# Mutations in a minibinder designed against a Terfezia boudieri hydrophobin

The target is a hydrophobin from Terfezia boudieri ATCC MYA-4762.

Target sequence: MQLLTLAALTLSLFTTLTIADLTHQPTCHTTVYTCKGNIKCCTMPLQTGGTADVAAYCSPLNMTEQGCGVLNPICCRYDAEEALTPRGFTYLGCSNPGITHL

Starting binder sequence: PLNYFILELNLPKGHWTIFIRMENPENATPEDEIRALEAALRIVERLQEEEAESEDDEAAFNAAKARLRELIAEVRRQQ

Predicted starting complex, target first:
């Protein structure tokens, strides 16, 4: 079994690659998220319909190479207004990230 | 092991995150990896066309593209 590292390509960080089993498994599904801003990991899906929408009950940390786990990835502008609540941070001016399935 | 690519572009005017997740990475072939990296390259090219406003922006995008091309070449050498 040959392993490649998962690559994170950044202007300041690294890219990690992965490699799969060569025994003819039919698919490796790849999803690409794009965001002008930071991807926050939130317990709620995006709260309604536009670029002024709300990311509710989020971790203050941006999505990392570990992803969001079971939390929802929400794209929030760099300057999105932040409010701390007992259940987490809420951000104004967010959107769903762009999603492309390969 | 983690199966993600994170590309962060820290431009003077704004920050972009491109996050690539490979599901079933244990099944990925070199061709799958190249395909993912080429998708990232196309996204960076599109962002450059739409968002670059200065020579510094262009240089940052060009540097990101150069790094993606080097990764693609490395995967090809391992074939």
């Amino acid at each position: 079994m040959q392993l490649l590292t998962l690559a994170a390509l950044t202007l300041s960080l690294f890219t990690t690659l992965t490699i799969a089993d060569l025994t003819h498994q039919p698919t490796c599904h790849t999803t690409v998220y794009t965001c002008k801003g930071n991807i926050k990991c939130c317990t709620m899906p995006l709260q309604t319909g536009g670029t002024a929408d709300v990311a509710a009950y989020c971790s203050p940390l941006n999505m990392t190479e570990q992803g969001c786990g079971v939390l929802n990835p929400i794209c929030c502008r760099y300057d999105a207004e932040e409010a701390l609540t007992p259940r987490g941070f809420t951000y104004l001016g967010c959107s769903n990230p762009g999603i492309t399935h390969l | 092991p983690l199966n993600y690519f994170i590309l962060e572009l820290n431009l003077p005017k704004g920050h972009w995150t491109i996050f690539i997740r490979m599901e079933n990475p244990e099944n990925a072939t070199p061709e799958d990896e190249i395909r993912a990296l080429e998708a990232a390259l196309r996204i960076v090219e599109r962002l450059q066309e739409e968002e670059a406003e200065s020579e510094d922006d262009e240089a940052a995008f060009n540097a990101a593209k150069a790094r993606l091309r080097e990764l693609i070449a490395e995967v090809r050498r391992q074939q």

All structures are computed, and each mutation's effect is inferred from a model's assessment of the interface, not from measurement.

## W16E and F19D

The W16E/F19D mutant is far less likely to bind than the starting sequence, by the model. Both positions lie in the binder's second strand, where W16 rests against target C35 and K36, and F19 contacts target Y33 and M63 while pairing with the Y33 backbone. The mutant cannot be placed reliably. Exchanging aromatic rings for carboxylates plausibly removes nonpolar packing, although the two effects cannot be separated.

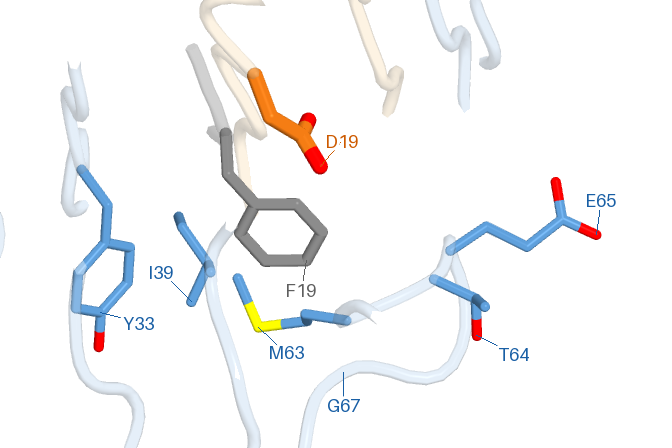
F19D near target Y33, I39 and M63, with the mutant laid onto the earlier pose; the old side chain is gray, the new one orange and target residues blue. Here and below, any dashes link polar atoms that lie close in one sampled model; the description keeps to bonds found in a majority of the models.

## I6M and L71N

Predicted affinity is essentially unchanged by I6M with L71N. In the binder's first strand, I6 contacts target T64, whereas M6 only grazes M63 and E65 as the binder repositions. In the second helix, N71 loses the marginal contact that L71 makes with target L9. Neither original contact appears essential, and the starting sequence remains the parent sequence.

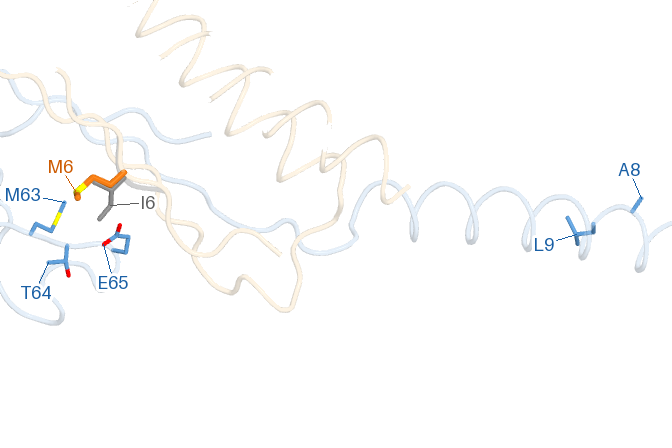
I6M with target M63, T64 and E65.

## I18M and R67G

Together, I18M and R67G are predicted to weaken binding. In the second strand, M18 reaches target V32 as well as T34, the partner of I18, while G67 in the second helix loses the arginine's contact with target L9. Binder H15 gains target Y78, but binder I43 leaves T34. Isoleucine favors strands and glycine tends to destabilize helices, so either mutation could be responsible.

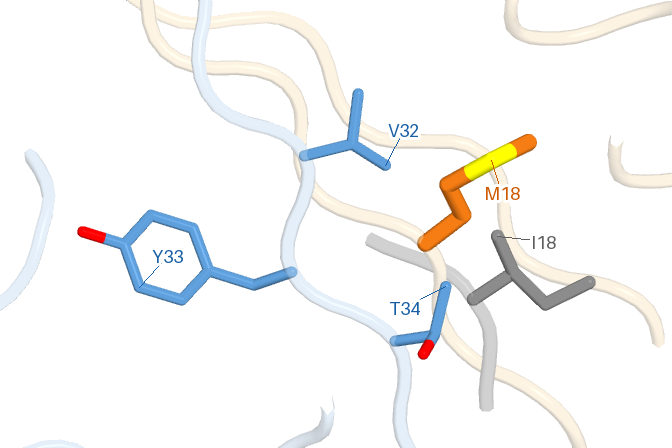
I18M beside target V32, Y33 and T34.

## I18Y and E33M

The I18Y/E33M mutant is markedly inferior by the score. In the parent sequence, I18 lies against target T34, and E33 in the first helix touches target I19. The model finds no dependable arrangement for the mutant. A tyrosine ring may be too bulky beside the paired strands, but E33M could also contribute.

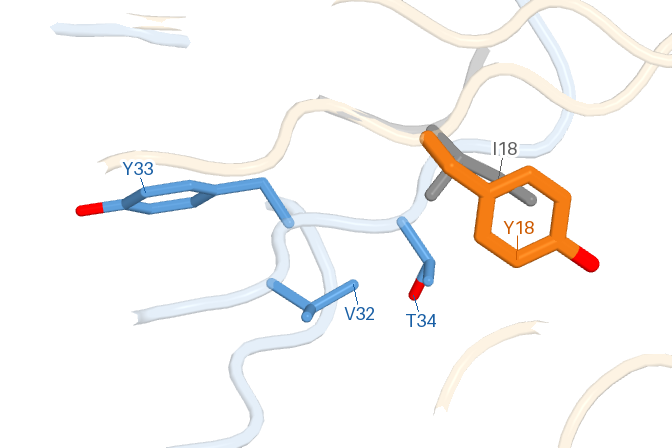
I18Y with target V32, Y33 and T34.

## N10S and T17W

With N10S and T17W, predicted affinity decreases. N10, in the first strand, has no persistent target contact. T17, in the second, pairs with the backbone of target C35, hydrogen-bonds to the G37 backbone and touches I39. The mutant's placement is uncertain, but losing a small hydroxyl-bearing side chain to a bulky indole is the likelier explanation.

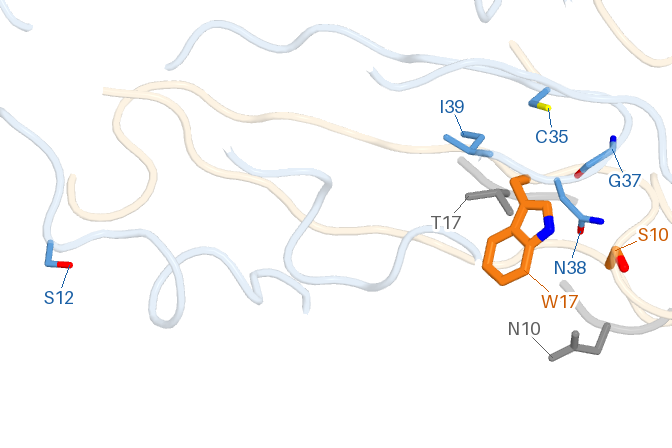
T17W and N10S with target S12, C35, G37, N38 and I39.

## E8Y and R21Y

The E8Y/R21Y mutant is comparable to the parent sequence by the score. Position 8, in the first strand, trades a glancing contact with target L11 for one with M63. In the second strand, Y21 loses the arginine's packing against target Y33 but retains backbone pairing with T31, which suggests that this pairing tolerates different side chains.

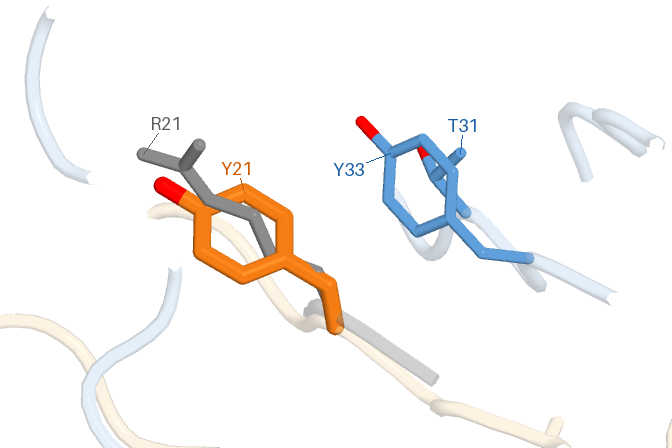
R21Y beside target T31 and Y33.

## E8D

E8D alone leaves predicted binding much as it is. The shorter acid gives up a faint contact with target L11. As the binder moves, its H15 also loses a hydrogen bond to target N38 and packing against G37, and its I43 leaves T34. These contacts appear dispensable.

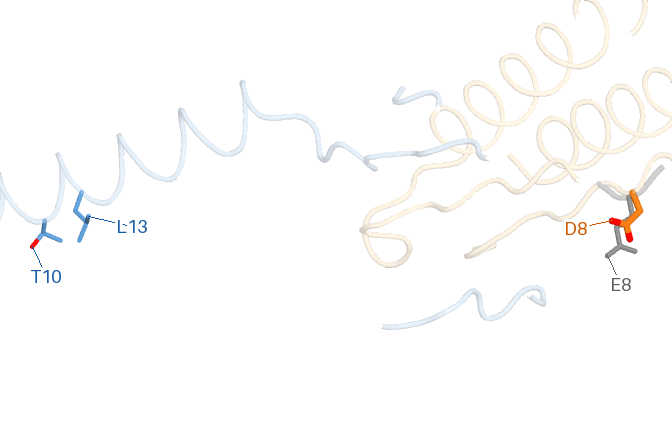
E8D with target T10 and L13.

## M22L and L68I

M22L with L68I makes no appreciable difference to the score. At the end of the second strand, leucine contacts target C28 as methionine does, consistent with either nonpolar side chain serving there. Position 68, in the second helix, has no steady contact in either form. The parent sequence is still the starting one.

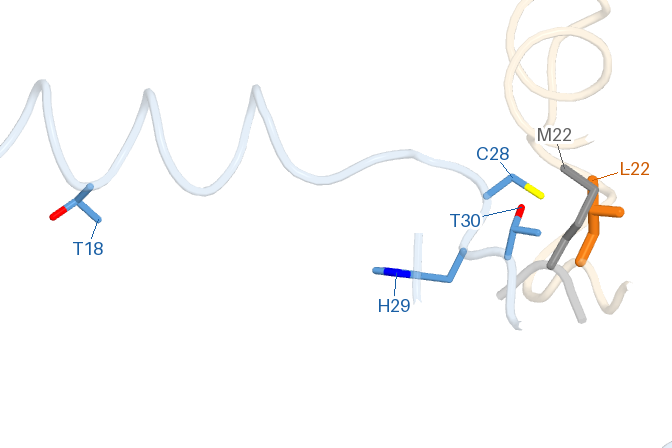
M22L near target C28, H29 and T30.

## F19Y

F19Y is predicted to strengthen binding greatly. The second strand stays paired with target Y33, and the ring still lies against that residue. In an adjusted pose, Y19 exchanges target M63 for I39, L61, G67, C68 and P73, and hydrogen-bonds to the C68 backbone. Binder R21 also gains a hydrogen bond to the target G69 backbone.

The added hydroxyl probably anchors the ring to exposed main chain while preserving aromatic packing. This mutant becomes the parent sequence.

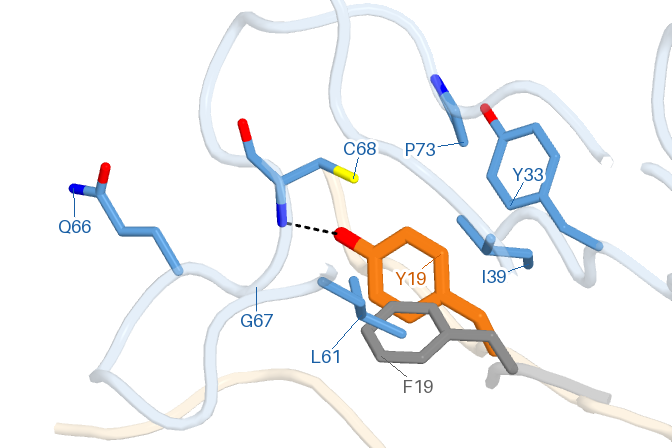
F19Y among target Y33, I39, L61, G67, C68 and P73.

## Y4N and E23D

Adding Y4N and E23D increases predicted affinity. In the binder's N-terminal loop, Y4 spans target T64 through G67 and hydrogen-bonds to the T64 backbone. The smaller N4 contacts Q66 and G67 and bonds to the Q66 backbone, while binder I6 gains T64. In the loop after the second strand, D23 preserves the glutamate's backbone pairing and packing with target H29.

A compact amide may suit the target loop, but neither mutation is tested alone. Both are carried forward.

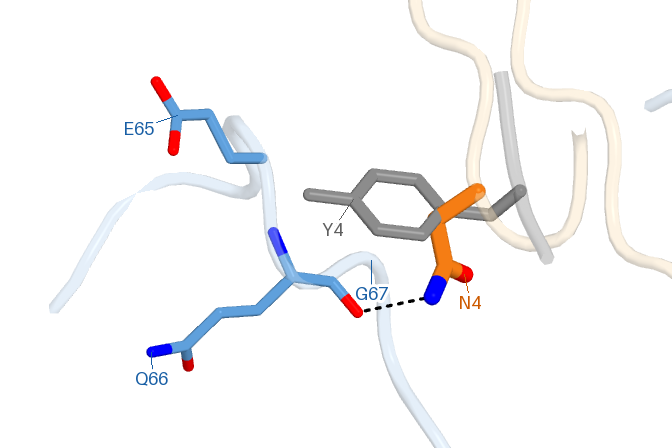
Y4N with target E65, Q66 and G67, the old binder laid onto the new pose.

## R21K

By the model, the R21K mutant is about as likely to bind as the parent sequence. Lysine keeps the pairing with target T31, the packing against Y33 and a hydrogen bond to the G69 backbone. It loses the arginine's hydrogen bonds to Y33 and the L71 backbone, along with contact with P73. The fuller guanidinium network therefore seems to add little, and R21 stays.

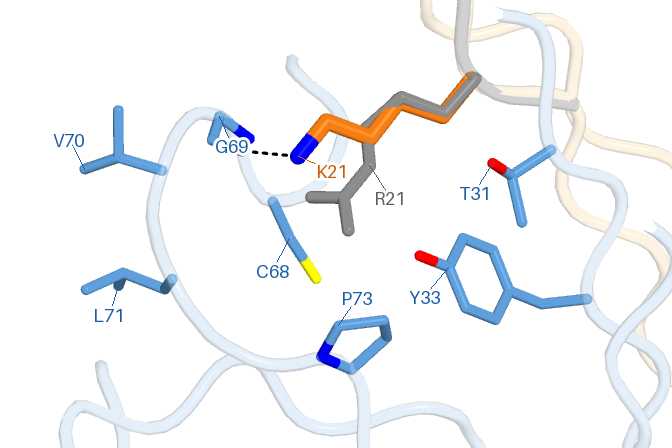
R21K with target T31, Y33, G69, L71 and P73.

## D23L

D23L has a negligible effect on predicted affinity. Leucine maintains both backbone pairing and packing with target H29, although binder N4 loses target G67. The main chain at this loop position probably matters more than its charge. D23 is retained.

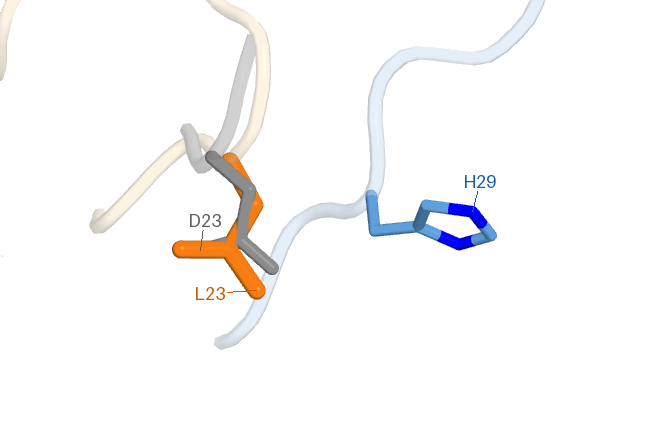
D23L beside target H29, the old binder laid onto the new pose.

## Y19F

The reversion Y19F is inferior by the score. Phenylalanine keeps target Y33, M63 and G67 and picks up E65, but loses I39, C68, P73 and the hydrogen bond to the C68 backbone. Binder N4 also switches from target Q66 to E65. Because only a hydroxyl is removed, this comparison supports its role in seating the ring, and Y19 stays.

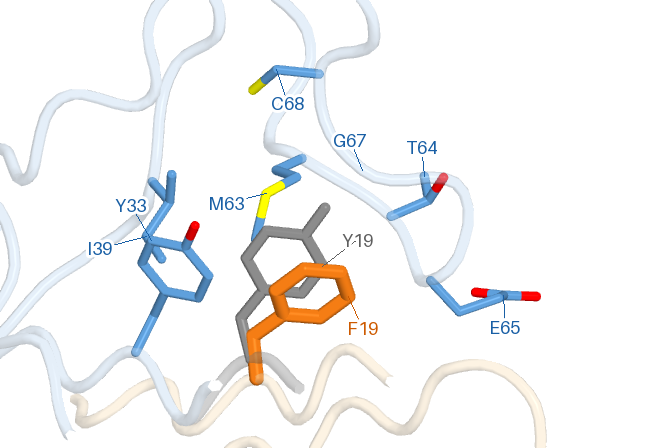
Y19F with target Y33, I39, M63, E65, G67 and C68.

## D32P and I43F

The D32P/I43F mutant is on a par with the parent sequence by the score. Both mutations are in the first helix. Position 32 moves its light contact from target C28 to T30, and F43 meets target T34 where I43 meets V32. Elsewhere, binder L2, K13 and I18 gain contacts while N4 and I6 lose some, and these changes may offset one another.

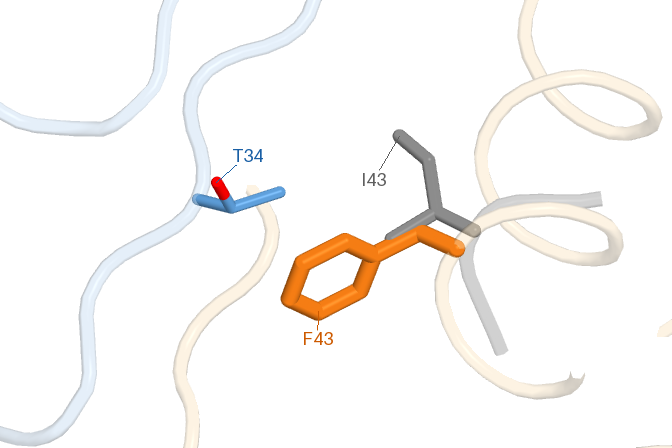
I43F beside target T34, the old binder laid onto the new pose.

## N24E

Predicted binding holds steady with N24E. This binder loop residue rests against target C28 as asparagine and only brushes it as glutamate. The contact appears peripheral, and the mutation is not adopted.

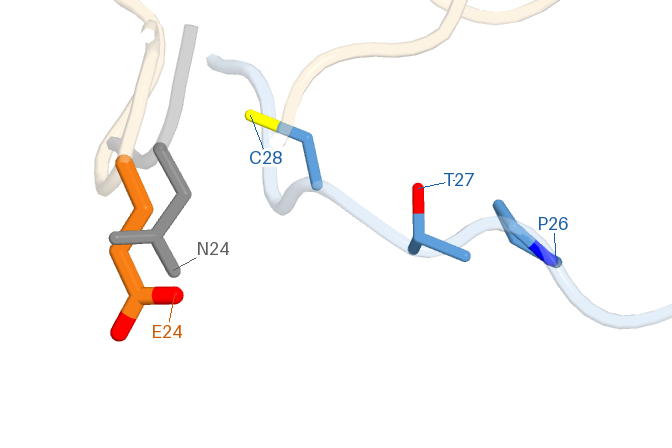
N24E near target P26, T27 and C28.

## P12G and R21L

The P12G/R21L mutant is superior by the score. Position 12, in the loop between the binder's strands, has no lasting target contact before or after. L21 retains pairing with target T31 and packing against Y33, and adds E65, while giving up P73 and the arginine's side-chain hydrogen bonds. Binder N4 moves from target Q66 and G67 to E65, and binder I18 gains T34.

Leucine may cover the Y33 ring without the cost of burying a charge, or glycine may relax the turn. Their contributions are unresolved, and both enter the parent sequence.

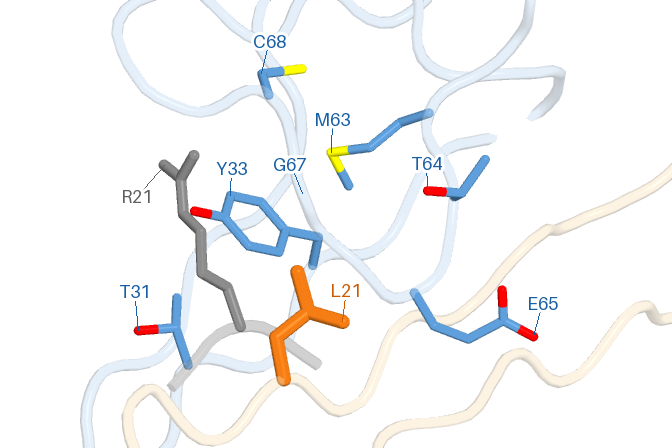
R21L with target T31, Y33, M63 and E65.

## I18L and A28E

Predicted affinity falls sharply with I18L and A28E. L18 still contacts target T34. In the loop before the first helix, A28 sits against target C28, whereas E28 only skims C28, H29 and T30. Binder M22 loses C28 and binder D23 loses a hydrogen bond to the H29 backbone, although binder I43 gains target T100.

A larger, charged residue at 28 may pry open this end of the interface. Losing the β-branched isoleucine could also matter, as with the other mutations at 18.

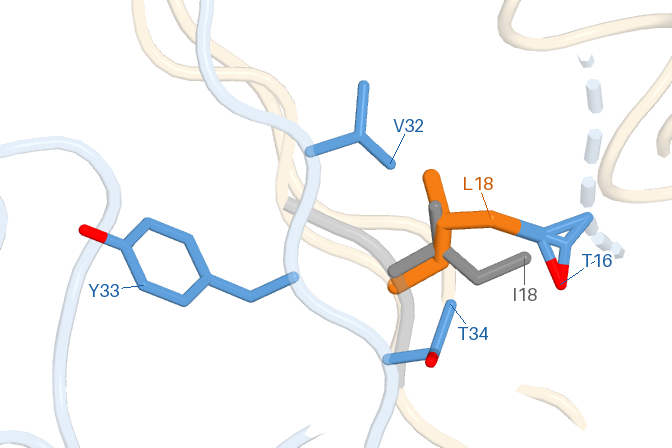
I18L beside target V32, Y33 and T34, the old binder laid onto the new pose.

## Y19D and M22Q

The model makes the Y19D/M22Q mutant much less likely to bind. D19 keeps its backbone pairing and touches target M63, but loses the ring's packing against Y33 and I39. It also lacks the hydrogen bond that Y19 makes in this parent sequence, here to the M63 backbone. Q22 retains the methionine's contacts with target C28 and T30 and adds a hydrogen bond to T30.

Loss of the ring is the more plausible cause, in line with the F19D mutant, although neither isolates the aspartate.

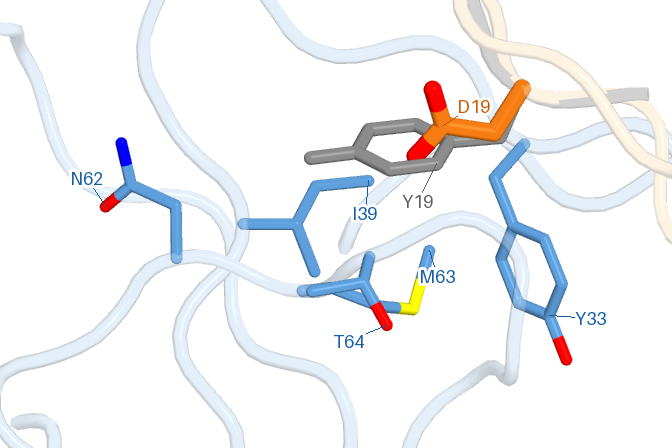
Y19D with target Y33, I39 and M63.

## Final design

The best design carries Y4N, P12G, F19Y, R21L and E23D. It is far superior to the starting sequence by the score, and its interface is modelled with confidence.

Final binder sequence: PLNNFILELNLGKGHWTIYILMDNPENATPEDEIRALEAALRIVERLQEEEAESEDDEAAFNAAKARLRELIAEVRRQQ

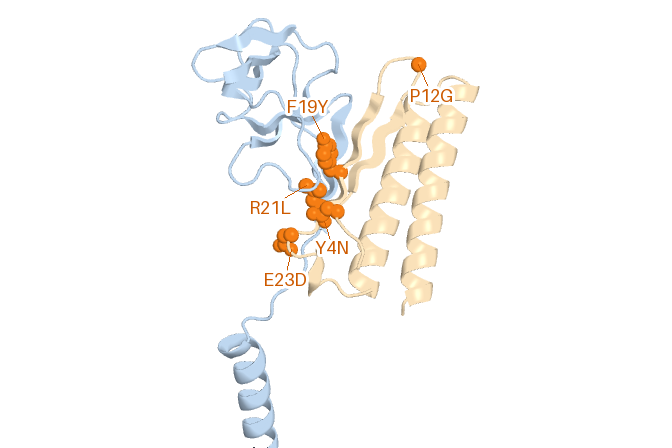
The final complex, with the target pale blue, the binder pale orange and side chains that differ from the start as orange spheres.

## What the predictions favor

The predictions favor a binder strand whose backbone, at positions 15, 17, 19, 21 and 23, pairs with target G37, C35, Y33, T31 and H29, respectively. The clearest side-chain preference is tyrosine at binder position 19, with its ring against target Y33, I39 and M63 and its hydroxyl within reach of target main chain.

Evidence from paired mutations supports keeping binder W16 over target C35 and K36, a small polar T17, a β-branched I18 against target T34 and a small A28 against target C28. Asparagine at binder position 4 and leucine at 21 belong to improved mutants, though positions 21 and 23 accept varied side chains. Methionine or leucine serves at 22. The first helix adds nonpolar contacts with target T30, V32 and L102, and an untested salt bridge from binder E51 to target K36.

The changes to avoid are removing the hydroxyl at binder position 19 and, less certainly, placing acids at 16, 19 or 28, adding bulk at 17, or replacing I18.